# Point mutations in a minibinder against ribose 5-phosphate isomerase

The target is ribose 5-phosphate isomerase from Mycoplasmatota.

Target sequence: MDKRKIIFVADHTGVFLKQELISMLKTEYHNQYEVIDLGSDDEKSADDYPDFAFMLEDYFKDENTRNIGVAICGTGVGICIAANKIKNVRAGLVTDVQYAELAIQHDNCNVLVLGARTTSIDVNKEILRKFLSAQFEGGRHQRRVDKISNYEKKQD

Starting binder sequence: MTDKEVYALFARLQARMIGKPADEAFEAARAGIRELMAVGSPLARRAAKEMFQILYENLGRQLSEERIQELERLLQ

The predicted pose of the binder on its target:
């Protein structure tokens, strides 16, 4: 029985948040998810968020994957831009709990993007809880997501 | 203090600072940096530096040079 995978990437600004989110998954979700931590582990100030974002690619090769990404940098903006260059990734930056479910419900995001320096750890924890609880609503939302997917395929 | 306890402490301390007006955020950062530096472990010292970076990036333009220098002294 294969658990869903949650793949974490973060630059150096996101290390503390990443560790707290992983701890939350272990304690509150028990072993529901296979957690894959791709770094940074890093106290080294020289890292660049795109390098971590692009590690997600191998986990999203299958357009029907059930994998979930969590990508973190200081504001989230930069790593969100980089993640969205990856085929099949729909990365959503969420800074407010009220919109965490909508990222799934309306847009079928498969990568949650968080800002470690702009949003507190407690709020980011609740964002992740809401994100994991949500389900894509389909219908007219699928039509819109399909337009994004079709545009992406044209770039081949 | 264990690394796990330092991560939890940092989470509580930074929550007092983020989203607050500049004066309140400064006071929270100062108190949090003092507490983390008193723990003194390598991880706690990095957490204290991260508290300063959060304050500086979010609100540095609203803080006097004197206040910024005060926090920098606490990190030494």

Nothing here is measured in the laboratory, and all structures and effects on binding are computed predictions.

## Side chains near target Phe16 and Glu43

Round 1 puts asparagine in place of Glu50, in the binder's helix 3, and predicted affinity decreases sharply. Glu50 lies against target Phe16 and forms a salt bridge with target Arg117, whereas the variant cannot be placed reliably on the target. Asparagine is shorter and neutral, so the loss of charge, reach or both is the likely cause. The starting design remains the running best.

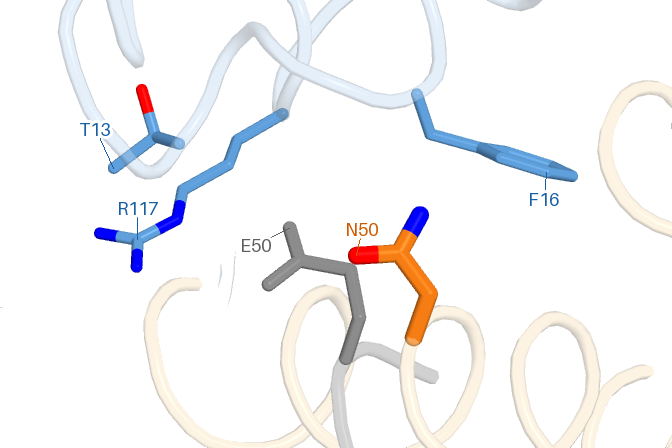
Asparagine (orange) in place of binder Glu50 (gray), with target Thr13, Phe16 and Arg117 in blue. Throughout, dashed lines are the polar contacts of just the one model drawn; only those that persist from model to model count as bonds in the text.

In round 2, tyrosine in place of Arg46 in helix 3 leaves predicted affinity about the same. The arginine forms a salt bridge with target Glu43. The tyrosine instead rests against target Phe16, Glu43 and Lys44 and hydrogen-bonds to the Glu43 backbone. These contacts appear to make up for the lost charge pair without surpassing it, and the mutation is not kept.

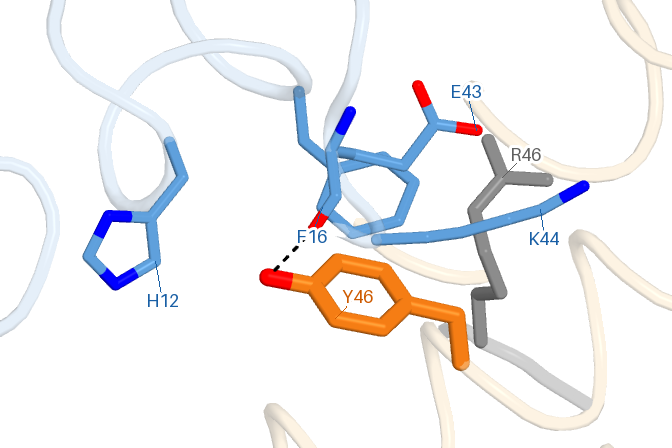
Tyrosine in place of binder Arg46, with target His12, Phe16, Glu43 and Lys44.

With arginine in place of Tyr7 in helix 1, round 3 shows essentially no change in predicted affinity. The tyrosine lies across target Phe16, Gln19 and Glu20, while the arginine contacts only Glu20, forming a salt bridge. The binder also shifts: its Arg46 gains contact with target Phe16 and a hydrogen bond to target Gln19, and its Gln53 meets target Arg117. Binder Ala11 and Gln14, however, lose their packing against target Ile121. Gains and losses seem to cancel, and Tyr7 stays.

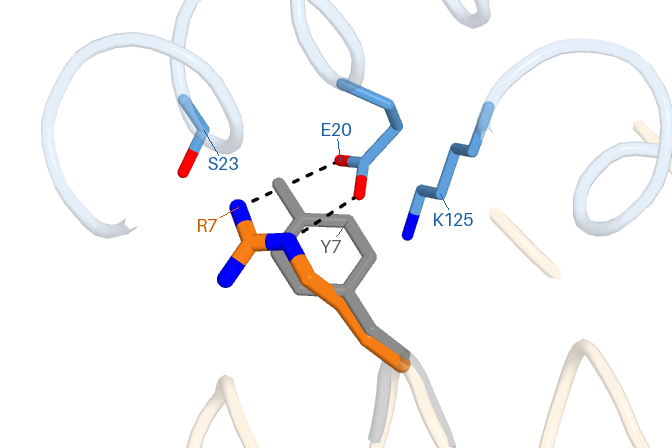
Arginine in place of binder Tyr7, with the old binder laid onto the new pose and target Glu20, Ser23 and Lys125 drawn.

Round 4 tries isoleucine in place of Glu50, giving a large decrease in predicted affinity. No dependable bound arrangement emerges. A hydrophobic side chain might suit target Phe16, but it cannot pair with the charge of target Arg117. Since both a polar and a nonpolar neutral replacement fare badly, the long acidic side chain is probably what matters, and Glu50 is retained.

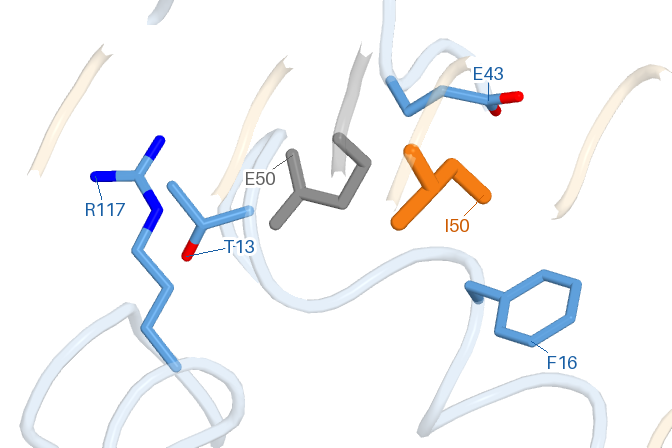
Isoleucine in place of binder Glu50, with target Thr13, Phe16, Glu43 and Arg117.

## Target Ser120, Phe16 and the Arg117 backbone

Round 5 places leucine in place of Ala15 in helix 1, and predicted affinity decreases steeply. The alanine only grazes target Ser120 and Asp122, and with leucine the binder's position on the target becomes uncertain. There may be too little room for a bulky hydrophobic group beside these polar residues. The mutation is discarded.

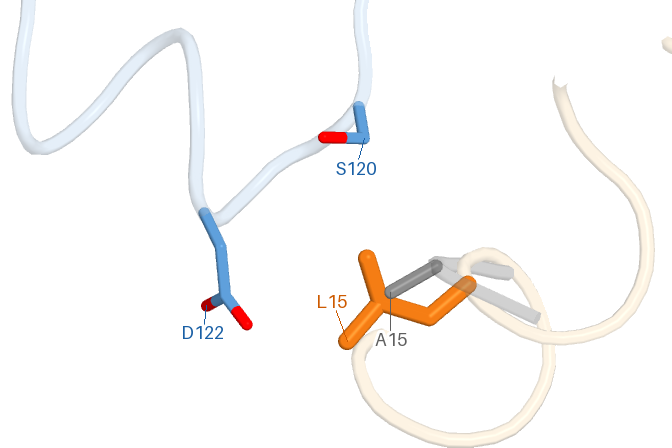
Leucine in place of binder Ala15, with target Ser120 and Asp122.

Valine in place of Leu43, in helix 3, decreases predicted affinity in round 6. Leucine sits against the ring of target Phe16, which the shorter valine hardly reaches. Hydrophobic character alone therefore seems insufficient without the length to meet the ring. Leu43 stays.

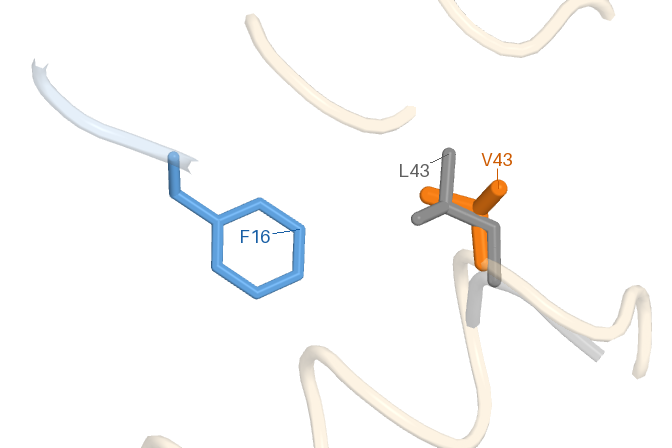
Valine in place of binder Leu43, with target Phe16.

In round 7, the mutation is serine in place of Asn58, farther along helix 3, and predicted affinity decreases. Asn58 hydrogen-bonds to the backbone of target Arg117, while the serine variant has no well-defined binding mode. Serine can also form hydrogen bonds, but it may be too short to make this one. It is not carried forward.

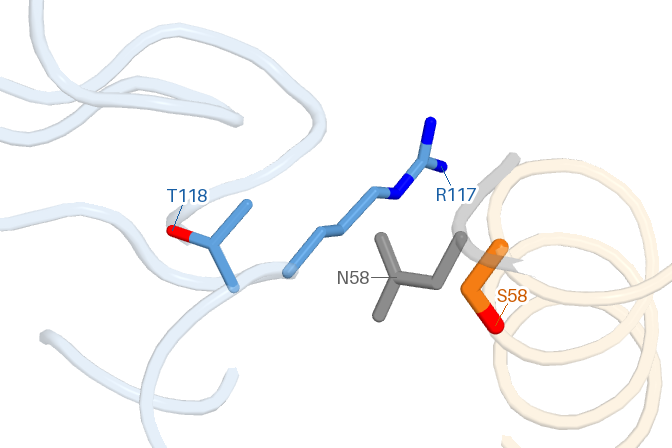
Serine in place of binder Asn58, with target Arg117 and Thr118.

Round 8 tests leucine in place of Asn58, and the decrease in predicted affinity is large. The modelled complex is again unreliable. Leucine is close to asparagine in size but has no polar group to offer the target Arg117 backbone, which suggests that filling the space is not enough. The starting design is still the running best.

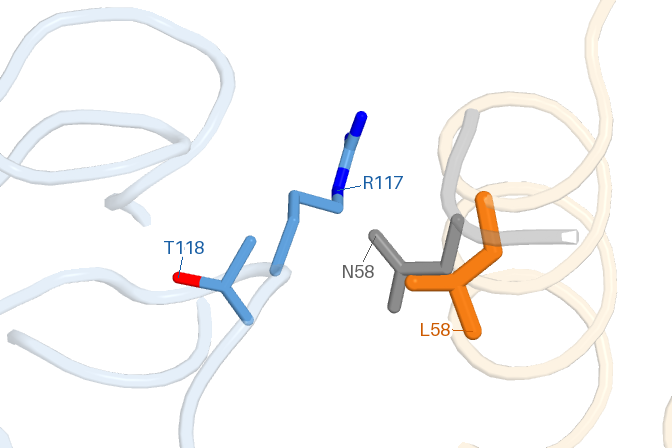
Leucine in place of binder Asn58, with target Arg117 and Thr118.

Round 9 puts glycine in place of Ala15, and predicted affinity increases. The faint contact with target Ser120 persists, the one with target Asp122 disappears, and neighbouring binder Gln14 gains a hydrogen bond to the backbone of target Ala116. Glycine usually costs a helix some stability, but removing the methyl group may let helix 1 settle more closely against the target loop. Limited room would also account for the leucine result. The Gly15 design becomes the running best.

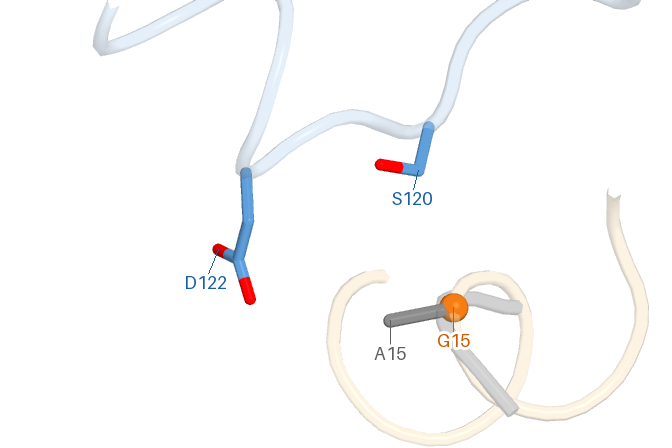
Glycine in place of binder Ala15, with target Ser120 and Asp122.

## The contact face of binder helix 3

In round 10, lysine in place of Leu43 decreases predicted affinity relative to the Gly15 design. Like leucine, the lysine lies against target Phe16, and it adds a salt bridge with target Glu43, so the contacts alone do not explain the result. Possibly an exposed charge pair is worth less than leucine's branched, nonpolar cover for the ring, a reading that also fits valine. Leu43 is retained.

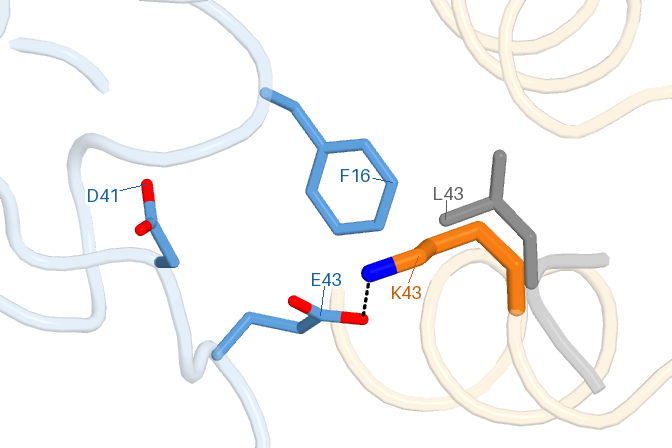
Lysine in place of binder Leu43, with target Phe16, Asp41 and Glu43.

Arginine in place of Asn58 brings a steep decrease in predicted affinity in round 11. Where asparagine bonds to the target Arg117 backbone, the variant yields no trustworthy placement. Its much longer side chain may not fit, and its positive charge may be unfavorable beside the target's own arginine. The running best is unchanged.

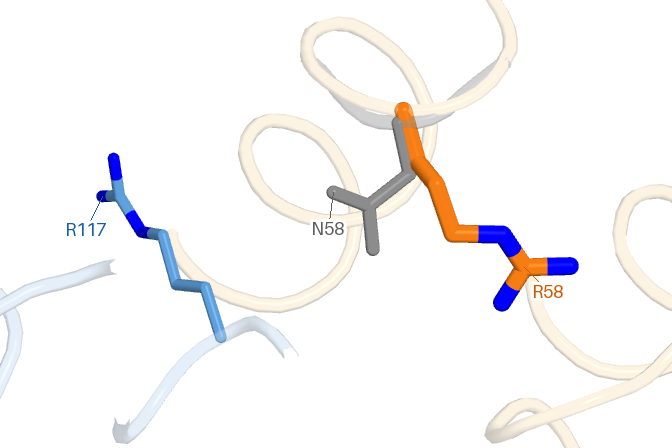
Arginine in place of binder Asn58, with the variant laid onto the earlier design's pose and target Arg117 drawn.

Round 12 introduces proline in place of Glu57, and predicted affinity decreases. Glu57 both lies against target Arg117 and forms a salt bridge with it. Proline makes no lasting contact with the target, and binder Asn58 also loses its hydrogen bond to the Arg117 backbone. Proline lacks the amide hydrogen that helices rely on, so local distortion may add to the lost charge, although this round cannot separate the two effects. Glu57 stays.

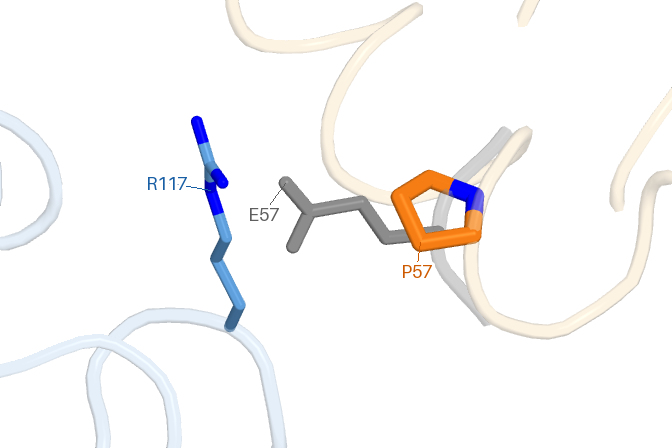
Proline in place of binder Glu57, with target Arg117.

With tryptophan in place of Asn58 in round 13, predicted affinity decreases greatly. The hydrogen bond to the target Arg117 backbone is gone, and the large ring finds no consistent contact to replace it. Together with serine, leucine and arginine, this points to a need for a hydrogen-bonding group at just the reach of asparagine. Asn58 is kept.

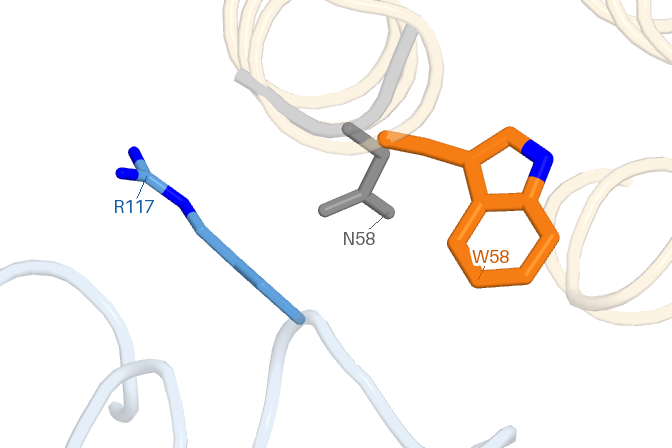
Tryptophan in place of binder Asn58, with target Arg117.

## Binder loops and the periphery of the interface

Round 14 puts tyrosine in place of Ile18, in the loop after helix 1, and predicted affinity increases. In the Gly15 design, the isoleucine contacts only target Thr119. The tyrosine extends along target Arg117, Thr119 and Ser120 and hydrogen-bonds to the Arg117 backbone. Elsewhere, binder Gln53 comes to rest against target Arg117, while binder Gln14 loses its bond to target Ala116.

A broad ring tipped with a hydroxyl plausibly suits this polar loop because it offers packing and hydrogen bonding together. The result also suggests that the bond to target Ala116 is dispensable in this setting. The design with Gly15 and Tyr18 becomes the running best.

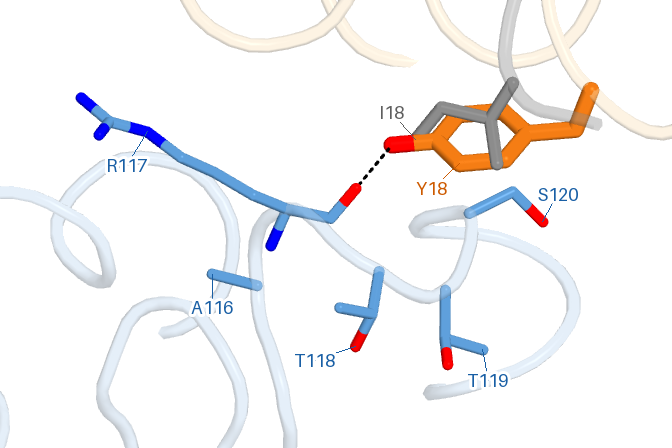
Tyrosine in place of binder Ile18, with target Ala116, Arg117, Thr118, Thr119 and Ser120.

In round 15, aspartate in place of Tyr56 in helix 3 decreases predicted affinity. Neither residue has a persistent contact with the target, so the interface offers no direct explanation. Tyrosine may support the binder's own fold, and aspartate is a poor helix former. The mutation is dropped.

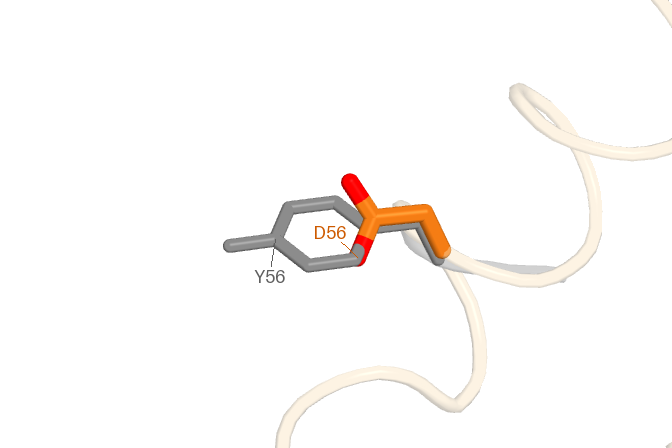
Aspartate in place of binder Tyr56, with no target residue close enough to be drawn.

Round 16 tries threonine in place of Ser41, in the loop before helix 3, and predicted affinity is essentially unchanged. Neither side chain engages the target steadily, and an extra methyl group here probably alters little. Ser41 is retained.

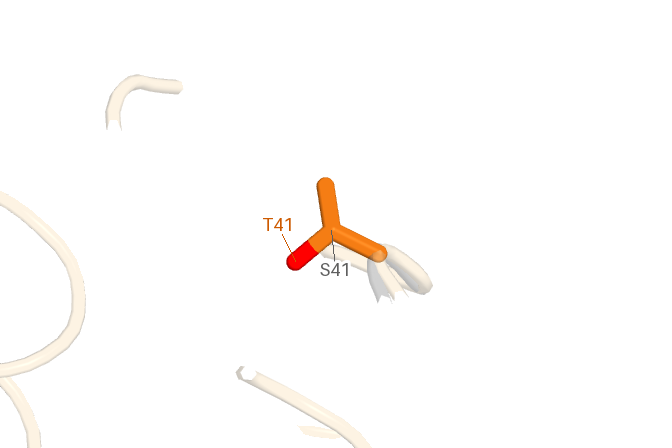
Threonine in place of binder Ser41, with no target residue near enough to appear.

## The whole interface

The best design overall carries glycine in place of Ala15 and tyrosine in place of Ile18. Its predicted affinity is far higher than that of the starting design, and its interface is modelled with confidence.

Final binder sequence: MTDKEVYALFARLQGRMYGKPADEAFEAARAGIRELMAVGSPLARRAAKEMFQILYENLGRQLSEERIQELERLLQ

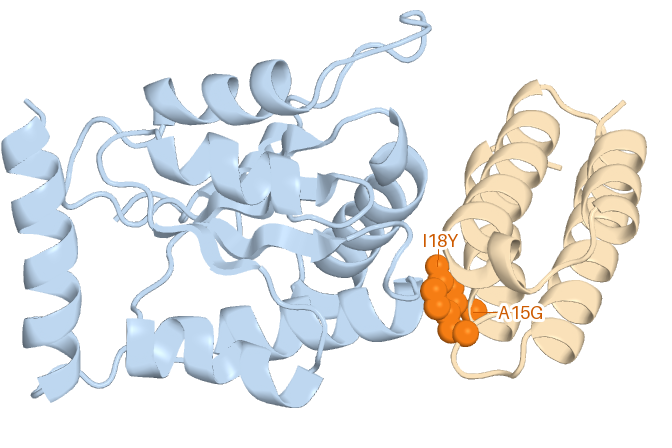
The whole final complex, with the target in pale blue, the binder in pale orange and the side chains that differ from the start as orange spheres.

The predictions favor a binder that covers target Phe16 and Ile121 with largely nonpolar surface. Binder Tyr7, Phe10, Leu43, Ala47 and Glu50 surround Phe16, while binder Phe10, Ala11 and Gln14 meet Ile121, with Gln14 also bonding to its backbone. Position 43 does best with leucine, apparently needing both reach and hydrophobicity. Positions 7 and 46 are more tolerant, each accepting tyrosine or arginine. In the final model, binder Arg46 pairs with target Asp42 rather than Glu43.

They also favor engaging both the side chain and the backbone of target Arg117. Binder Glu50 and Glu57 complement its charge, Gln53 and Ile54 lie against it, and Asn58 and Tyr18 hydrogen-bond to its backbone. Along the adjoining target loop, the preferred residues are a polar aromatic at binder position 18 and the smallest possible residue at position 15.

The predictions argue against neutral replacements for binder Glu50, bulk at position 15, a shorter or charged side chain at position 43, proline at position 57 and every tested substitute for Asn58. They also disfavor aspartate at position 56, so a residue without steady target contact is not necessarily free to change.